# Mutations in a minibinder against a Methylosinus phosphopantetheine-binding protein

The target is a phosphopantetheine-binding protein from Methylosinus.

Target sequence: MADDPQEKAKLVEEIIEVIAAEGMVDRTKVTPDATIESLDLKSVDIVMILTALEEKFNVYIPMDGSLQDAKTVEALIGAIAEYVMKEREKQ

Starting binder: MSFEELDAVRREARAMGSRYSRKALRTVLEAYAGRSLEEAMEGYSDEEEREVRRFIAELRERLLARRRQ

Predicted starting complex, target first:
């Protein structure tokens, strides 16, 4: 099944909304060049973000390599989106 | 406290099912991250406070049981 750019863009927007809501950050500050540090996102915030995303997308998102190494919002979103799209293909 | 430890708490909470709210989950995680439990529960009703305390007690038992493997 080929990736749909429109579906990926929608997924990214949904991830941004969850990051802002769970991290209690102004959505306009959740930009691709923002960092986990610049948004003042703590470990608890990240874990709660992942919990909300797993519930929203009905998937499991492990805390491994790409997620642990992500320092920017763009990297974090990319890693999450890849897991979600990967899990959807297993169905 | 590390991502790995917080993630382990989160995973155990999910294994317990949907018995506890996300509000309670965040409160427990903040306590594991070192925040005073009293500060984290500020403004909670008596019922909400009891939910959090039972959640913590059950999580501690489950996490200790995992370490015995």
């Amino acid at each position: 099944m080929a990736d749909d750019p429109q579906e990926k863009a929608k997924l990214v927007e949904e991830i941004i909304e969850v990051i802002a809501a769970e991290g209690m950050v102004d959505r306009t500050k959740v930009t691709p060049d923002a960092t986990i540090e610049s948004l003042d996102l703590k470990s608890v915030d990240i874990v709660m973000i992942l919990t909300a995303l797993e519930e929203k997308f009905n998937v499991y998102i492990p805390m491994d390599g790409s997620l642990q190494d992500a320092k920017t919002v763009e990297a974090l979103i990319g890693a999450i989106a890849e897991y979600v799209m990967k899990e959807r293909e297993k169905q | 406290m590390s991502f790995e430890e917080l993630d382990a708490v989160r995973r155990e909470a999910r294994a317990m099912g949907s018995r506890y709210s996300r509000k309670a989950l965040r409160t427990v995680l903040e306590a594991y991250a070192g925040r005073s439990l009293e500060e984290a529960m500020e403004g909670y009703s008596d019922e909400e406070e009891r939910e959090v305390r039972r959640f913590i007690a059950e999580l501690r038992e489950r996490l200790l049981a995992r370490r015995r493997q």

All structures and effects on binding described here are computed, not measured.

## Asp7Ser/Arg14Glu/Arg22Glu/Glu30Leu

With these mutations in place, the binder is predicted to fall far short of the working design, initially the starting binder. No reliable complex emerges, and the candidate is dropped. Originally, Asp7 touches target Met63 and Glu30 touches target Val44, while Arg14 forms a salt bridge with target Glu54 and Arg22 with target Glu22 and Glu55. The charge reversals plausibly turn attraction into repulsion.

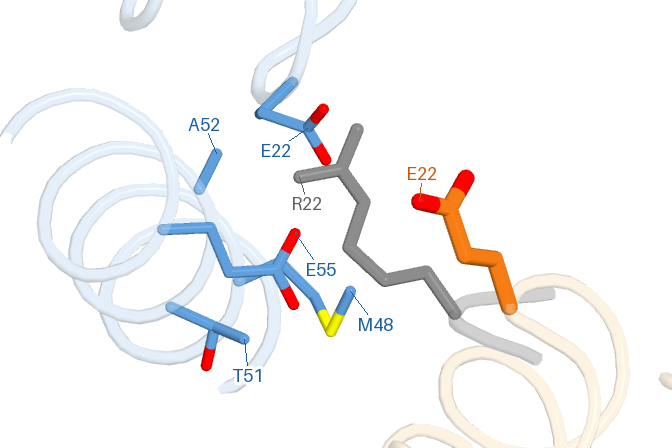
Arg22Glu overlaid on the earlier complex near target Glu22, Met48 and Glu55, with the old side chain gray, the new one orange and target residues blue. Throughout, dashed lines are the polar contacts of just the one model drawn; the text follows the consensus of the predictions, so the two can differ.

## Glu4Trp/Glu30Asp

On this prediction, Glu4Trp/Glu30Asp would make binding much weaker, with the binder's placement uncertain. Tryptophan may be unable to replace the hydrogen bond from Glu4 to target Gln68, and the shorter Asp30 may not reach target Val44. Neither is kept.

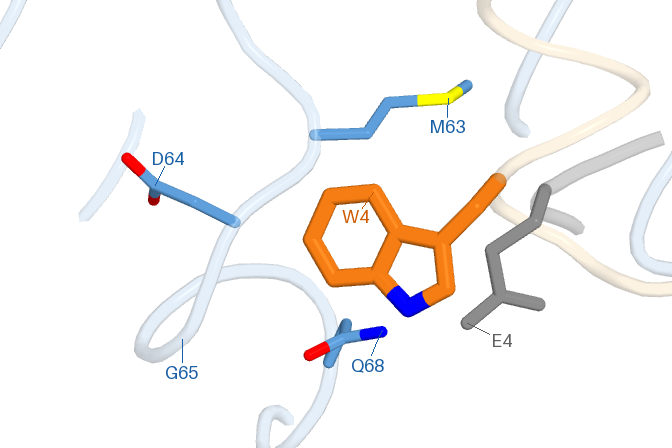
Glu4Trp beside target Met63, Asp64 and Gln68.

## Phe3Tyr/Asp7Leu

The Phe3Tyr/Asp7Leu change helps predicted binding, and this candidate becomes the working design. Tyr3, in the N-terminal loop, keeps phenylalanine's contacts with target Ser43, Ile46 and Met63. Leu7, on the first helix, meets target Met63 as aspartate did, and binder Arg10 gains contact with target Leu50. Leucine probably suits the nonpolar methionine better, though the two mutations cannot be separated.

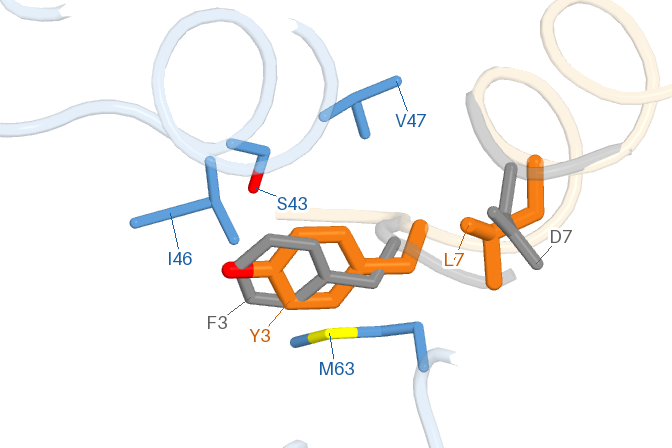
Phe3Tyr and Asp7Leu with target Ser43, Ile46, Val47 and Met63.

## Leu6Gly/Leu7Gln/Arg10Lys/Leu25Ile

This variant is expected to associate less readily than the working design and is discarded. It sits differently on the target. Gly6 loses leucine's contacts with target Ser43, Val44 and Val47, which Ile25 takes up after leaving target Met48, and Gln7 leaves target Met63. Arg10 had a salt bridge to target Glu54, a hydrogen bond to the backbone of target Ile61 and nonpolar packing; Lys10 only touches target Met48. The first helix seems to lose its anchoring.

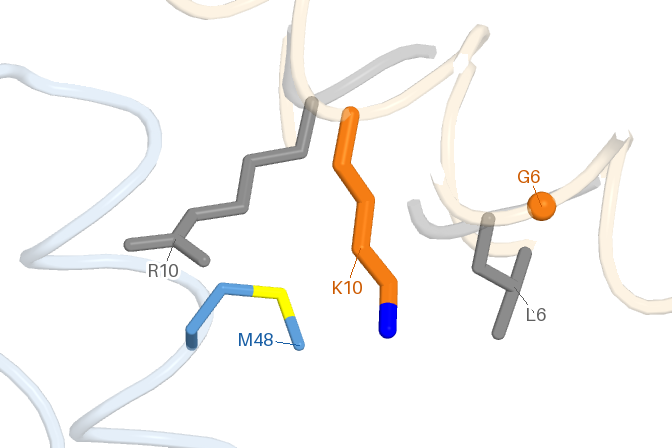
Arg10Lys and Leu6Gly near target Met48, with the earlier binder overlaid on the new arrangement.

## Arg22Ile/Arg26Met

Against Arg22Ile/Arg26Met, the working design holds a large predicted advantage and stays. The variant has no dependable placement. Both arginines, on the second helix, lie against target Met48, and Arg26 also pairs with target Asp45 and hydrogen-bonds to the backbone of target Glu22. Nonpolar replacements could keep some packing, but would leave the nearby acids without partners.

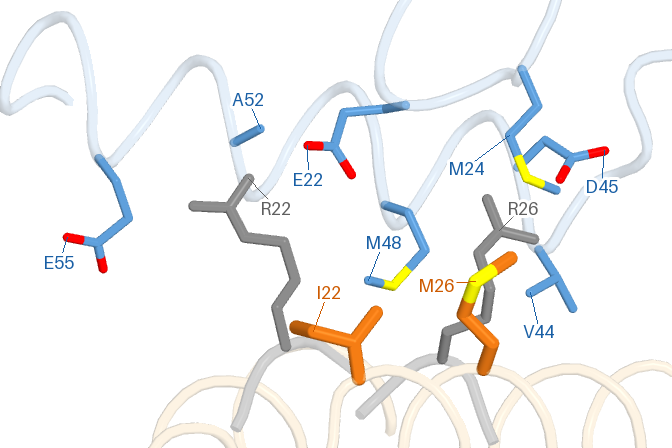
Arg22Ile and Arg26Met among target Glu22, Asp45, Met48 and Glu55.

## Leu6Ala/Leu7Ala/Arg14Lys/Leu29Phe

With these mutations, the binder appears in the model to underperform the working design badly, and they are rejected. No convincing complex forms. The alanines remove much of the leucines' nonpolar surface, Phe29 may crowd target Val44, Val47 and Met48, and Lys14 may not reproduce arginine's contacts with target Glu54 and Tyr60.

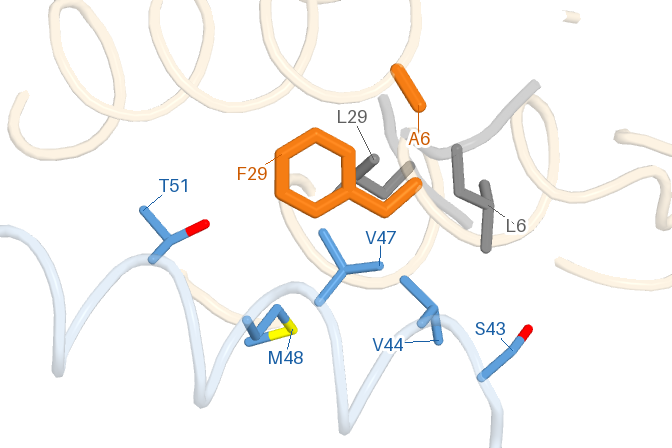
Leu29Phe and Leu6Ala near target Ser43, Val44, Val47 and Met48.

## Leu6Tyr/Arg26Glu

Leu6Tyr/Arg26Glu would make predicted binding far weaker, leaving no trustworthy arrangement, and is set aside. Tyrosine may be too large for the space Leu6 fills beside target Val44 and Val47, while Glu26 would face the like charge of target Asp45.

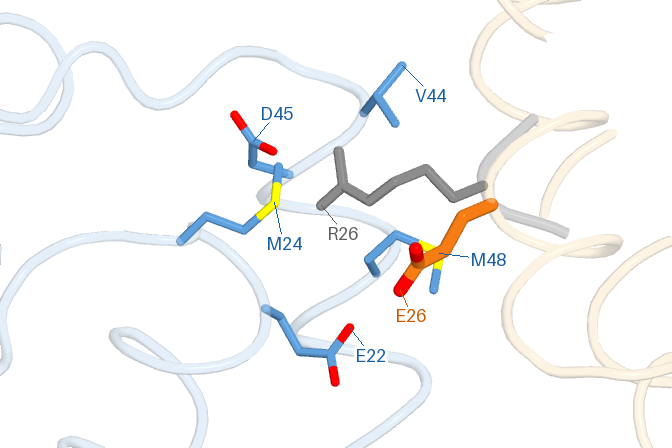
Arg26Glu overlaid on the earlier complex near target Glu22, Val44, Asp45 and Met48.

## Leu29Ile/Glu30Ser

The Leu29Ile/Glu30Ser change severely hurts computed binding and is not retained. The complex is unresolved. Isoleucine branches closer to the backbone than Leu29 and may fit target Val44, Val47 and Met48 poorly; serine may be too short to replace Glu30 against that same Val44.

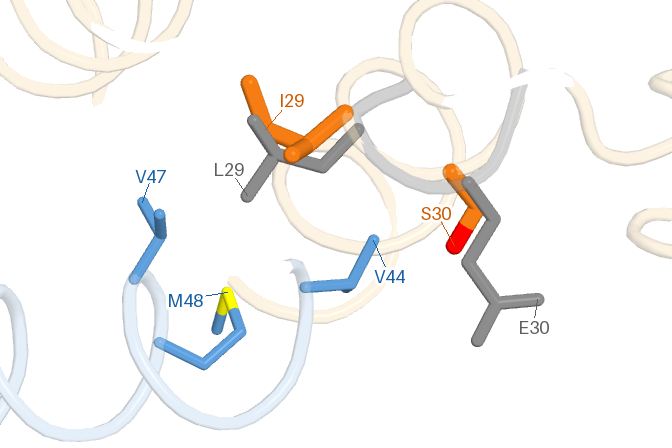
Leu29Ile and Glu30Ser overlaid on the earlier complex beside target Val44, Val47 and Met48.

## Leu6Ile

The Leu6Ile variant is predicted to associate far less readily than the working design, with no clear binding arrangement, so Leu6 stays. Isoleucine matches leucine in size and nonpolar character, which suggests that shape matters against target Ser43, Val44 and Val47. Its lower helix propensity could also contribute.

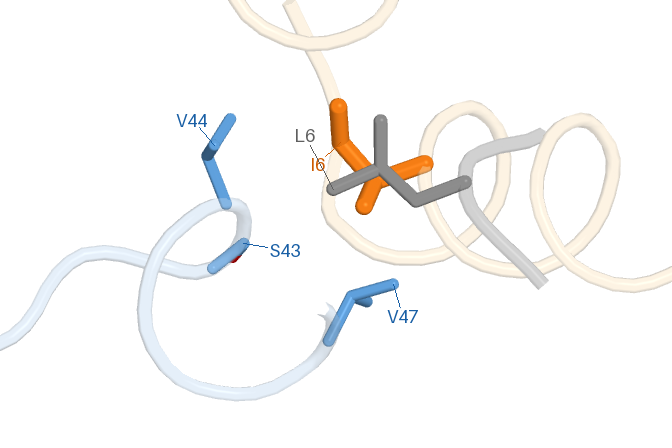
Leu6Ile beside target Ser43, Val44 and Val47.

## Tyr3Phe/Leu29Arg

Between Tyr3Phe/Leu29Arg and the working design, the prediction heavily favors the latter, which is kept. The variant cannot be placed reliably. Phe3 already packed against target Ile46 and Met63 in the starting binder, so the likelier cause is the charge that Arg29 brings to nonpolar target Val44, Val47 and Met48.

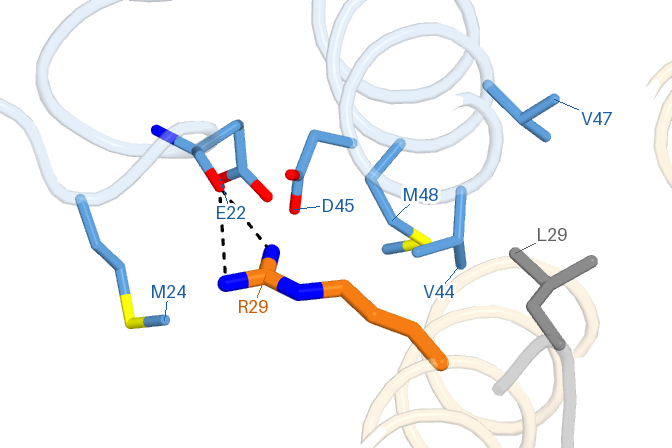
Leu29Arg near target Val44, Asp45, Val47 and Met48.

## Arg10Leu/Arg14Glu

With Arg10Leu/Arg14Glu in place, the binder is expected to trail the working design by far, and both are dropped. The model finds no credible complex. Both arginines pair with target Glu54 and rest against target Tyr60. Leucine cannot supply Arg10's polar bonds, and Glu14 probably repels that glutamate.

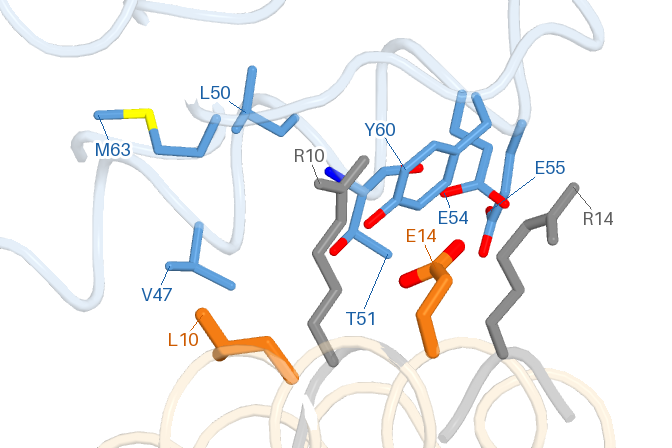
Arg10Leu and Arg14Glu overlaid on the earlier complex near target Leu50, Glu54 and Tyr60.

## Thr27Ser/Leu29Met/Tyr32Arg/Arg60Glu

On this prediction, the four mutations would make binding stronger, and all are carried forward. Only position 29 consistently touches the target: methionine keeps target Val44 and Val47 but loses Met48. Binder Tyr3 gains target Val47 and Arg22 regains target Thr51, while Arg10 loses target Leu50. A flexible, unbranched methionine may let the helices settle better, but the other mutations could contribute indirectly.

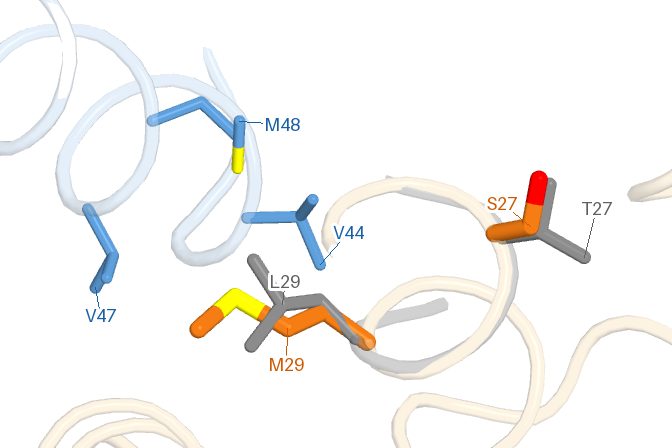
Leu29Met and Thr27Ser with target Val44, Val47 and Met48.

## Ala8Ile

The Ala8Ile change helps modelled binding and joins the working design. Neither side chain at this first-helix position makes lasting contact with the target, so the contacts do not explain the gain.

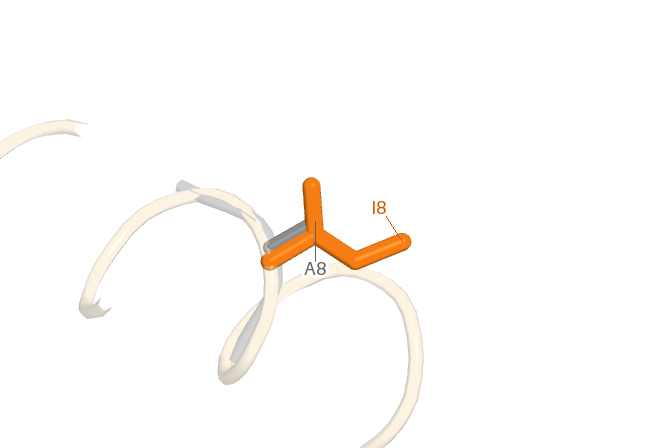
Ala8Ile, with no target residue close enough to draw.

## Ser2Glu/Leu63Phe

This variant is expected to associate about as readily as the working design and is not adopted. Binder position 2 hydrogen-bonds to target Ser43 through its backbone, which glutamate does as well as serine. Binder position 63, on the fourth helix, has no persistent target contact with either side chain.

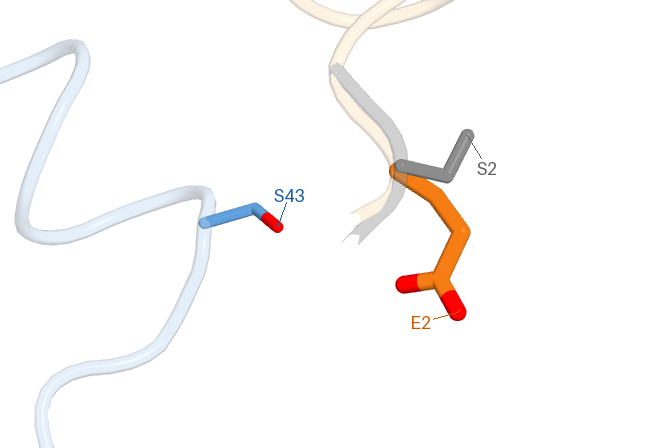
Ser2Glu beside target Ser43.

## Arg26Tyr

Against Arg26Tyr, the predicted advantage lies strongly with the working design, so arginine stays. The variant yields no reliable complex. Tyrosine might pack against target Val44 and Met48, but cannot form the salt bridge to target Asp45. Together with the methionine and glutamate candidates, this suggests a need for positive charge here.

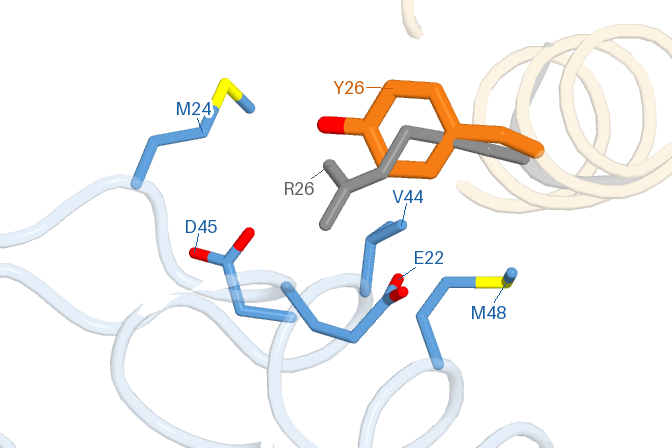
Arg26Tyr overlaid on the earlier complex near target Glu22, Val44, Asp45 and Met48.

## Ser2Glu/Tyr44Leu

With Ser2Glu/Tyr44Leu in place, the binder is predicted to outbind the working design and replaces it. Glu2 keeps the backbone bond to target Ser43, and binder loop position 44 has no lasting target contact before or after. The earlier tie with Ser2Glu hints at a role for Tyr44Leu, but neither is tested alone, and the contacts offer no explanation.

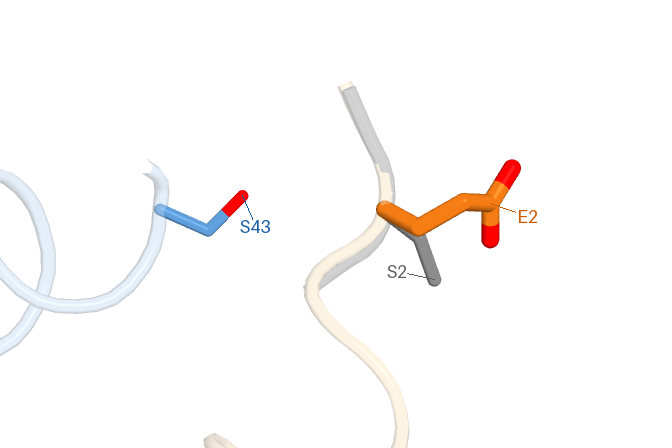
Ser2Glu next to target Ser43.

## Leu7Glu

Leu7Glu would make computed binding much weaker and is rejected. Glu7 still touches target Met63, but the backbone bond from binder Glu2 to target Ser43 disappears. A charge probably suits this nonpolar spot poorly and unsettles the N-terminus, consistent with the earlier gain when leucine replaced aspartate.

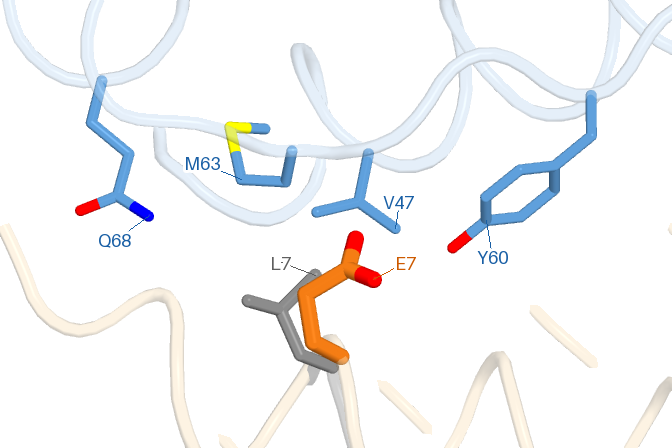
Leu7Glu near target Val47, Tyr60, Met63 and Gln68.

## The final design and the target's preferences

The best design carries Ser2Glu/Phe3Tyr/Asp7Leu/Ala8Ile/Thr27Ser/Leu29Met/Tyr32Arg/Tyr44Leu/Arg60Glu. It is predicted to bind far better than the starting binder, with a confidently modelled interface.

Final sequence: MEYEELLIVRREARAMGSRYSRKALRSVMEARAGRSLEEAMEGLSDEEEREVRRFIAELEERLLARRRQ

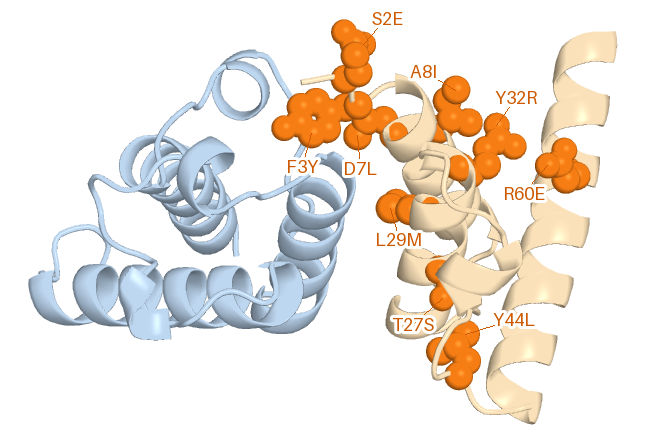
The final complex, with the target pale blue, the binder pale orange and side chains that differ from the start as orange spheres.

The predictions favor close nonpolar packing on target Val44, Ile46, Val47, Met48 and Met63. The binder supplies it with an aromatic ring at position 3, leucines at 6, 7 and 25, and methionine or leucine at 29, while the backbone at position 2 bonds to target Ser43.

Around this patch, they favor arginines facing the target's acids: binder Arg10 and Arg14 at target Glu54, Arg22 at target Glu22 and Glu55, and Arg26 at target Asp45. Single mutations support Leu6, Leu7 and Arg26 most directly; the other contact preferences rest on combined changes.

The predictions disfavor removing or reversing these positive charges, placing charge at binder position 7 or 29, and reshaping Leu6, even to isoleucine. Every candidate that changes binder Glu30, beside target Val44, also fares poorly, though none isolates it.